# Mutating a minibinder against the 2-oxoacid:ferredoxin oxidoreductase gamma subunit

The target was the gamma subunit of 2-oxoacid:ferredoxin oxidoreductase from Synergistales.

Target sequence: MRYEVIFAGIGGQGVILAGTLLGEAAVRCGLKATQTQAYGVSARGGFTKTDLIVSDEEILYPYSLNPNLIIALAEEAFMRYIDVNGDACKVIYDSGLIDVKSIGFSLDKRFVGVPITNIAVELGSPRSVNILSLGIAASFIKDISFDALRETLSETFSANALEKNIEALSKGIELGRSML

Starting binder: SDKNFKIFDAEEFFEYVKELKDKKKVKELIDSIEKANLKYLSEDDKQQIEIFRKNKDVLLEKVK

Predicted structure:
């Protein structure tokens, strides 16, 4: 098996952490993982993304050349992937923050709007957008268990934050399963 | 753990590739980069690929 995910957004959205947690959970399940990190350094270059590849075989090149999934959490990130040509690539975007109508672009079925930020706010955890996104991504990777994801969160978050992040993770998995 | 999960920025990945001793792995990596479809890459990612492309001959010379 091999699965390639891009988490993309802007600084402060925790996209790097989402990738790291997915990779750590994959390793708990006996898989191999690689992660790359690209940082935005200014308001104009505030773009941030991480490439996460999971496989049961050795991963030689850690940048995603043929992503199965892209999660775009900001308009700047979304606009970088609007012209994807791969039939196998799904693009999930935060429809609560990204108004595709105002962009004037007609999206095909590879693009799926999910109001990720709105859902995180409704859960009482607006800072858990990245963990909700992690749950969505993990739902497409059958070899990664919920228990591995939960254990990974428990090592990362304090007791004060853990319960809300587990709730966001569970909601993300539910949302991703509804897309299958 | 570290064997099964590798994390890179562009500079760390370039240094990792420089330390590879397996000529077959280095050749496979360079072939993948040469054949890469760049449509999914950001401008920053494309710059990282160009760093590798500029250094590929040096990397091949170091592998026995």
């Amino acid at each position: 098996m091999r699965y390639e995910v891009i988490f993309a957004g802007i600084g402060g959205q925790g996209v790097i952490l989402a990738g790291t947690l997915l990779g750590e959970a994959a390793v708990r399940c006996g898989l191999k993982a690689t992660q790359t990190q690209a940082y935005g350094v200014s308001a104009r270059g505030g773009f941030t993304k991480t490439d996460l590849i999971v496989s049961d075989e050795e991963i030689l090149y850690p940048y995603s050349l043929n992503p199965n999934l892209i999660i775009a959490l900001a308009e700047e990130a979304f606009m970088r992937y609007i012209d994807v040509n791969g039939d196998a690539c799904k693009v999930i975007y935060d429809s609560g923050l990204i108004d595709v109508k105002s962009i004037g672009f007609s999206l095909d079925k590879r693009f799926v709007g999910v109001p990720i930020t709105n859902i995180a706010v409704e859960l009482g955890s607006p800072r858990s957008v990245n963990i909700l996104s992690l749950g969505i991504a993990a739902s497409f990777i059958k070899d990664i268990s919920f228990d591995a994801l939960r254990e990974t969160l428990s090592e990362t978050f304090s007791a004060n934050a853990l319960e809300k992040n587990i709730e966001a993770l569970s909601k993300g998995i539910e949302l991703g399963r509804s897309m299958l | 753990s570290d064997k099964n999960f590798k994390i890179f920025d562009a500079e760390e990945f370039f240094e990792y590739v420089k330390e590879l001793k397996d000529k077959k792995k280095v050749k496979e990596l360079i072939d993948s980069i040469e054949k890469a479809n760049l449509k999914y890459l950001s401008e920053d990612d494309k710059q990282q690929i160009e760093i590798f492309r500029k250094n590929k001959d040096v990397l091949l010379e170091k592998v026995k």

All structures and binding outcomes here were predicted, and none was checked by experiment.

## The acidic contact and the paired strand

The first design changed the binder from K to P at position 25 and D to W at position 45, and the modelled interaction got weaker. Binder K25, in helix 2, had formed a salt bridge with target E58, and binder D45, in helix 3, another with target K49. No reliable pose emerged, but both charges were gone, and proline may also have strained the helix.

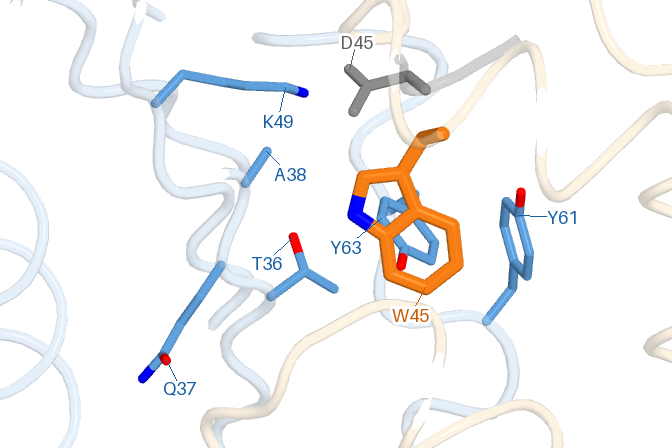
D to W at position 45, overlaid on the parent pose, with the old side chain gray, the new one orange and target residues including K49 and Y63 blue. Only one of the repeated predictions is pictured each time, with dashes for its possible hydrogen bonds; the text goes by what most predictions agree on, which may be fewer bonds.

N to G at position 4 with F to L at position 13 was disfavored by the calculation. Binder N4, in a loop, had touched target V27 and made a backbone hydrogen bond to A33, while binder F13, in helix 1, had rested against target Y61 and P62. The new placement was uncertain; a floppier loop or the missing ring could have been responsible.

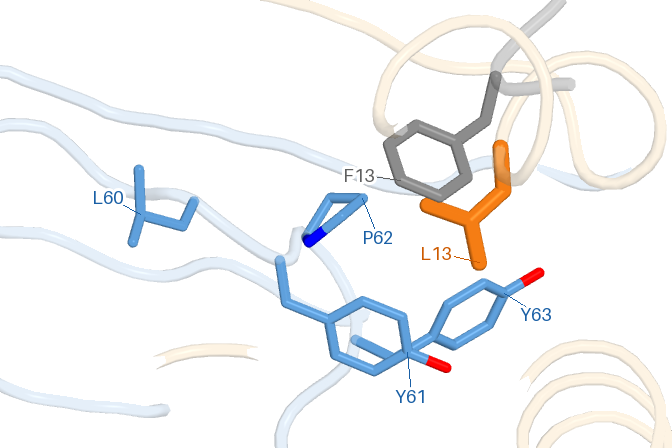
F to L at position 13, beside target Y61 and P62.

Pairing F to L at position 5 with L to K at position 41 gave what was expected to be a weaker binder. F5, on the binder's strand, had nestled between a target helix (T20, G23, E24, V27) and sheet (A33, T34, Q35, L52). No dependable pose was found, but leucine probably filled that hollow less well, and lysine put a charge where binder L41 had met target L65.

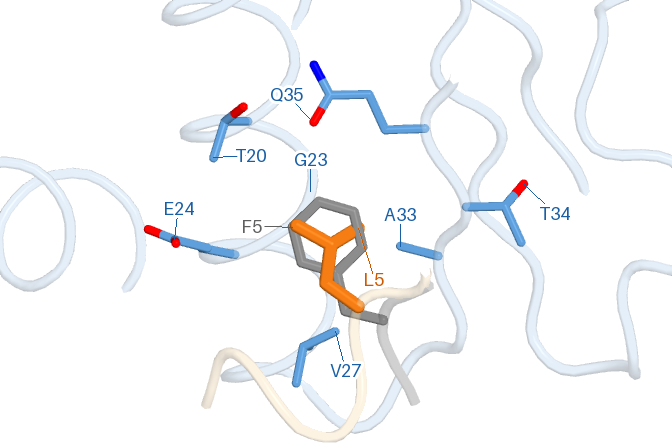
F to L at position 5, among target T20, V27 and A33.

With F to V at position 5 and A to T at position 10, the modelled interaction got much weaker. Binder A10 had only grazed target Y63, so I would suspect the short valine, which cannot reach as far as a phenyl ring. The model was too uncertain to confirm this.

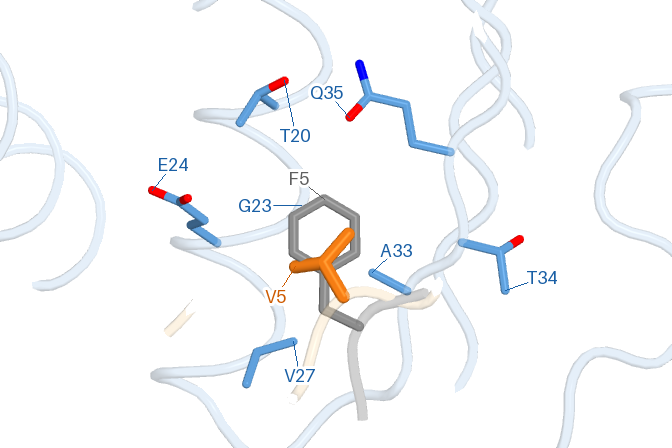
F to V at position 5, facing target G23, V27 and Q35.

The calculation strongly disfavored F to Y at position 8 with S to D at position 42. Binder F8 had paired its backbone with target Q35 and Q37 and leaned on P62, while binder S42 had brushed target R80. The added hydroxyl may have suited a nonpolar spot poorly, though there was no trustworthy pose to inspect.

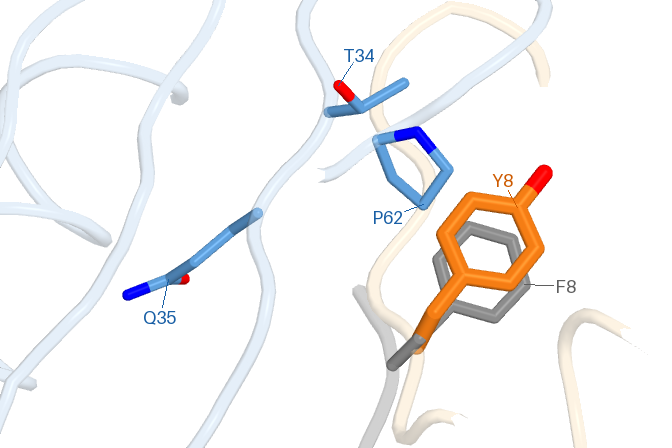
F to Y at position 8, near target Q35 and P62.

F to N at position 5 plus E to Y at position 28 was expected to give a far weaker binder. Binder E28 had hardly reached target L60. The variant could not be placed reliably, but a small polar amide in place of the enclosed ring seemed the likelier cause.

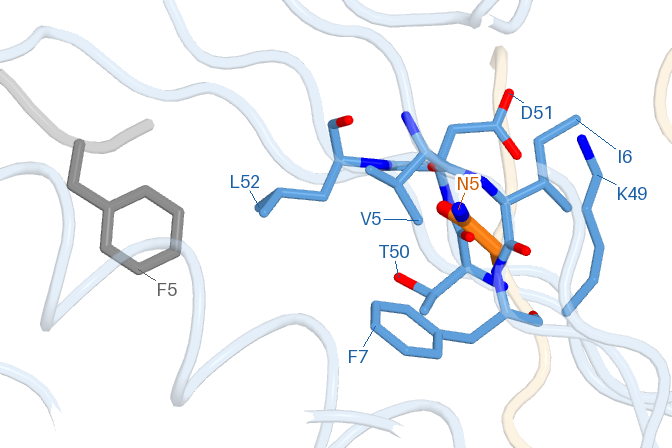
F to N at position 5, overlaid on the parent pose, with target residues including F7, D51 and L52.

## The loops and the edges of the strand

A to V at position 36 with Y to E at position 40 left the modelled interaction about unchanged. In this binder loop, A36 had sat against target L65, and Y40 against target V84 and G86. The new valine merely skimmed L65 and the glutamate target N85, suggesting that the original contacts contributed little. The starting binder remained the parent sequence.

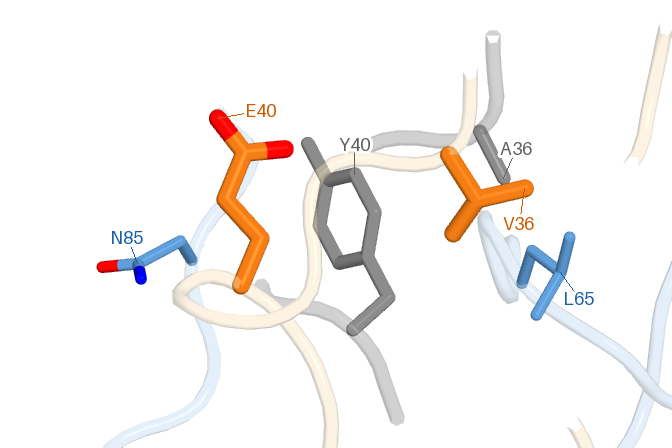
A to V at position 36 and Y to E at position 40, near target L65 and N85, with the parent overlaid on the new pose.

D to L at position 9 with Q to F at position 48 was heavily disfavored by the calculation. Binder D9 had lightly touched target Q37 and Y63, and binder Q48 had lain against that same tyrosine. Both polar side chains became hydrophobic, but without a credible pose the cause stayed unclear.

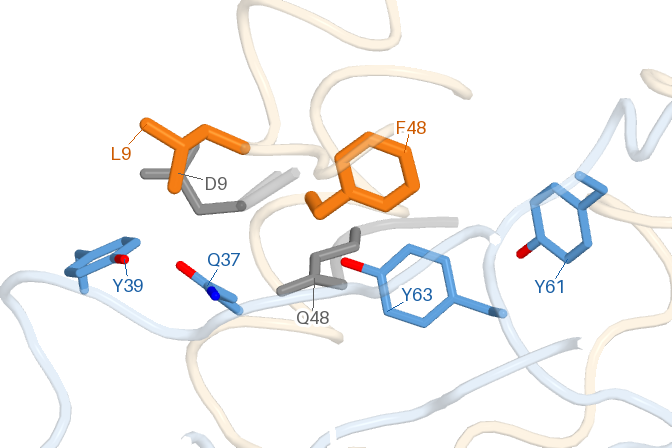
D to L at position 9 and Q to F at position 48, around target Q37 and Y63.

K to Q at position 6 with I to V at position 49 made the modelled interaction much stronger. Binder Q6 kept the lysine's backbone hydrogen bonds to target A33 and Q35, and binder V49, like the isoleucine, only grazed target Y61 and L65. These contacts did not explain the gain, and neither mutation was tested alone. Both were carried into the new parent sequence.

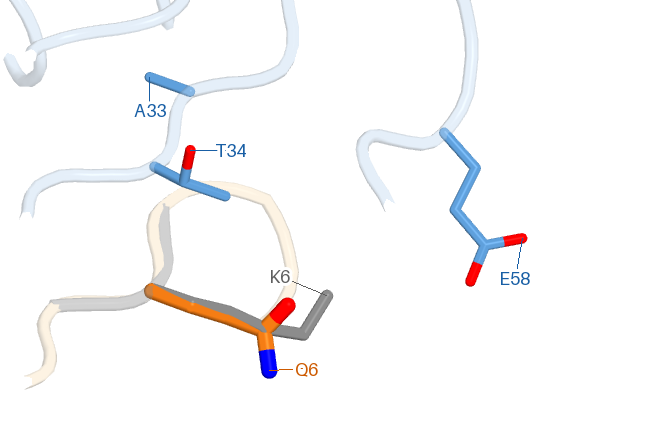
K to Q at position 6, beside target A33, T34 and E58.

## The helical face and the strand's aromatic residues

The design with A to P at position 10 and K to E at position 25 was expected to bind far more weakly. In the parent sequence, binder A10 had made a backbone hydrogen bond to target Y63. No pose was convincing, but proline lacks a backbone NH, and the glutamate probably repelled target E58, the lysine's former partner.

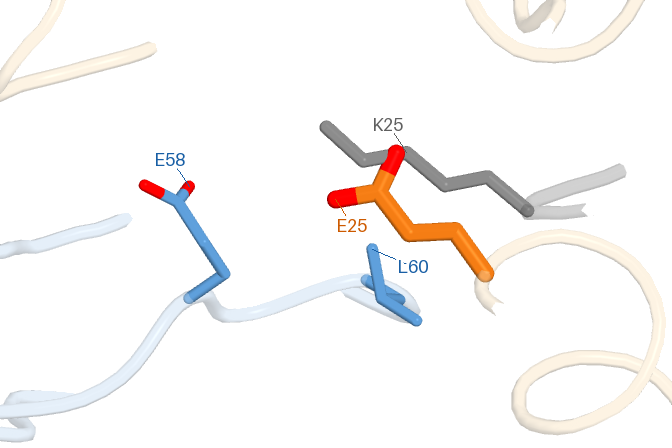
K to E at position 25, next to target E58 and L60.

Combining F to L at position 13 with D to W at position 45 greatly weakened the modelled interaction. This removed both the ring against target Y61 and P62 and the acid paired with target K49. Either loss could have mattered, and the binder's position was unresolved.

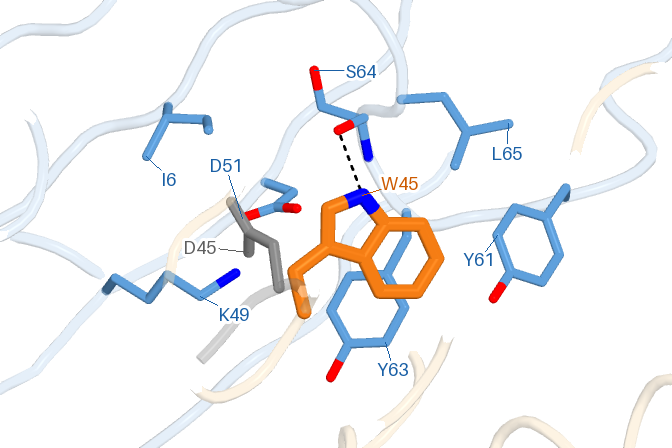
D to W at position 45, with target K49, D51 and Y63.

F to Y at position 8 with D to F at position 9 was strongly disfavored by the calculation. Binder Y8 retained the strand pairing and the contact with target P62. Binder F9 now lay against target Q37 and Y39, and binder F13 reached target Y63. The contacts did not account for the drop, although burying the hydroxyl could have hurt both designs carrying Y8.

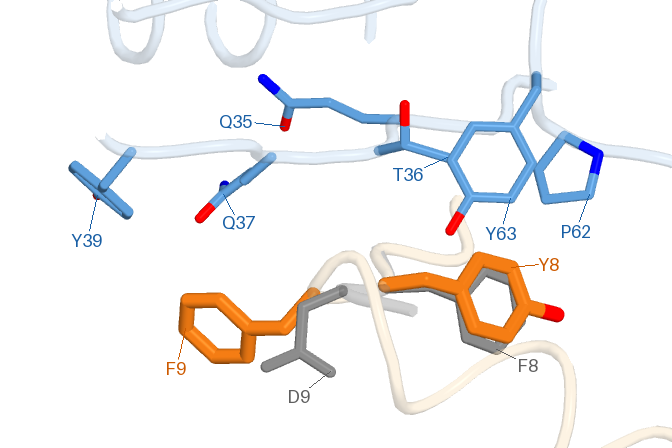
F to Y at position 8 and D to F at position 9, near target Q37, Y39 and P62.

After F to I at position 5 and L to M at position 29, the modelled interaction was far weaker. Binder L29, in helix 2, had covered target L60 and Y61. The new geometry was uncertain, but isoleucine, like the earlier replacements at position 5, lacked the broad ring that the hollow apparently preferred.

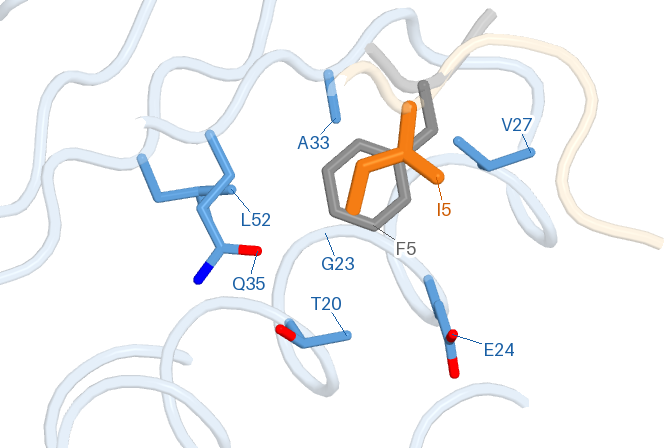
F to I at position 5, among target G23, V27 and L52.

N to Q at position 4 with F to N at position 8 was expected to produce a much weaker binder. The original residues had held the ends of the backbone pairing, from target A33 to Q37. No firm pose emerged; asparagine, a poor strand former, may have loosened that pairing and left target P62 uncovered.

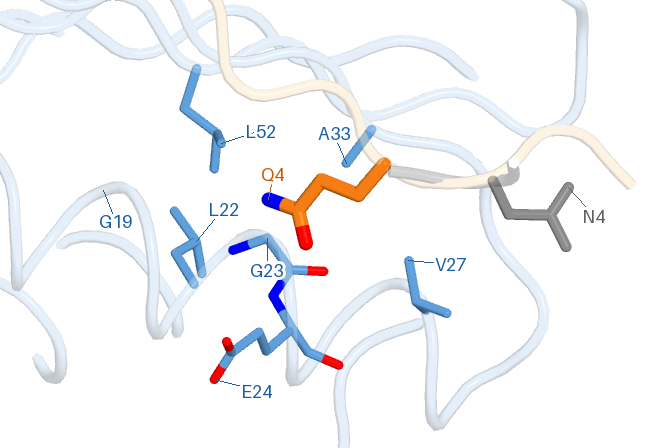
N to Q at position 4, overlaid on the parent pose, near target V27 and A33.

## Around target Y61, Y63 and K49

A to T at position 36 with D to E at position 45 was strongly favored by the calculation. Binder T36 traded alanine's contact with target L65 for a hydrogen bond to Y61. Binder E45 kept the salt bridge to target K49, settled against A38 and Y63, and no longer sat close to the like-charged D51, perhaps thanks to its extra methylene.

The pose also shifted. Binder S32 met target Y61 and binder K39 formed a salt bridge with target D83, while the binder's A10 hydrogen bond was among the contacts lost. Neither mutation could take sole credit, and both entered the parent sequence.

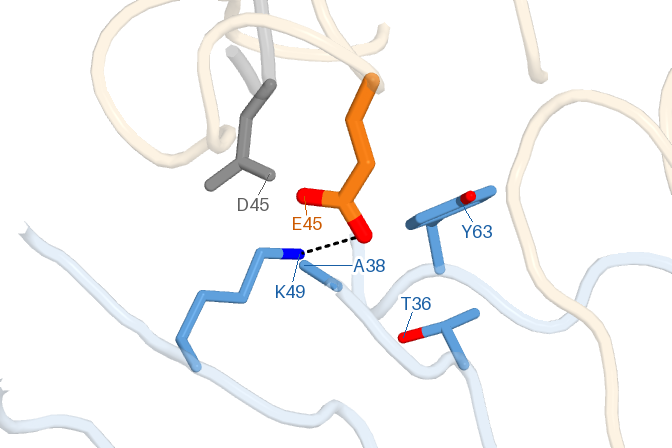
D to E at position 45, near target A38, K49 and Y63, with the parent overlaid on the new pose.

F to L at position 13 with L to Y at position 29 made the modelled interaction much weaker. Binder L13 touched target L60 and P62 but missed Y61, whereas binder Y29 kept target Y61 and lost L60. Binder E45 also left target A38 and approached D51, so poorer packing may have brought back the charge repulsion.

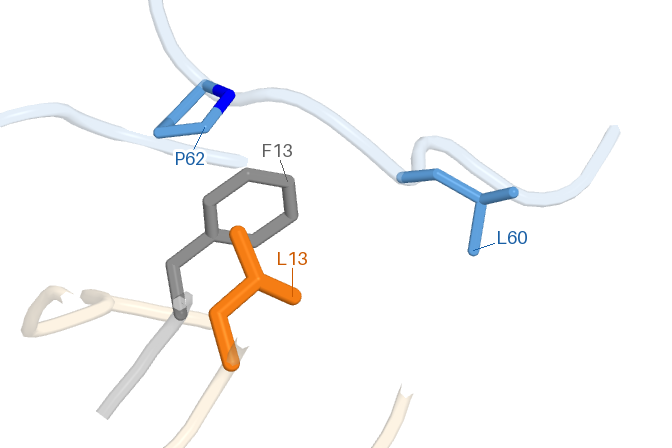
F to L at position 13, beside target L60 and P62, with the parent overlaid on the new pose.

I to A at position 7 with E to D at position 45 was expected to give a far weaker binder. Binder A7 scarcely reached target Q35 and Q37, which isoleucine had covered, and binder F5 lost target T34. Binder D45 hydrogen-bonded to target Y63 but gave up A38 and the K49 salt bridge. Either shortening could have been costly.

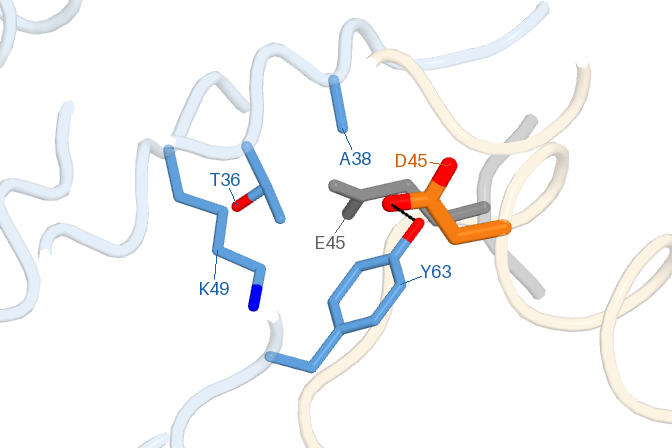
E to D at position 45, with target A38, K49 and Y63.

## The whole interface

The best design carried K to Q at position 6, A to T at position 36, D to E at position 45 and I to V at position 49. Its interface was confidently modelled, and it was expected to bind much more strongly than the starting binder.

Final binder: SDKNFQIFDAEEFFEYVKELKDKKKVKELIDSIEKTNLKYLSEDEKQQVEIFRKNKDVLLEKVK

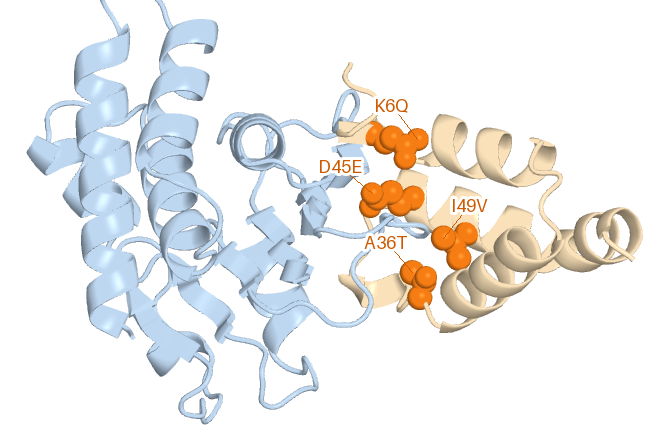
The final complex, with the target pale blue, the binder pale orange and the mutated side chains as orange spheres.

The predictions favored a binder whose residues 4 to 8 paired with target A33 to Q37, with phenylalanine at position 5 in the hollow, isoleucine at 7 and phenylalanine at 8. Binder F13 and L29 supplied hydrophobic cover for target L60 to P62, and binder K25 a positive charge for target E58. A hydrogen-bonding threonine at 36 and a long acid at 45 were favored together, as were glutamine at 6 and valine at 49.

Since mutations always came in pairs, the warnings were inferences. The predictions argued against losing the rings at positions 5, 8 and 13, adding a hydroxyl at 8, putting proline in the helices, or giving up the salt bridges to target K49 and E58.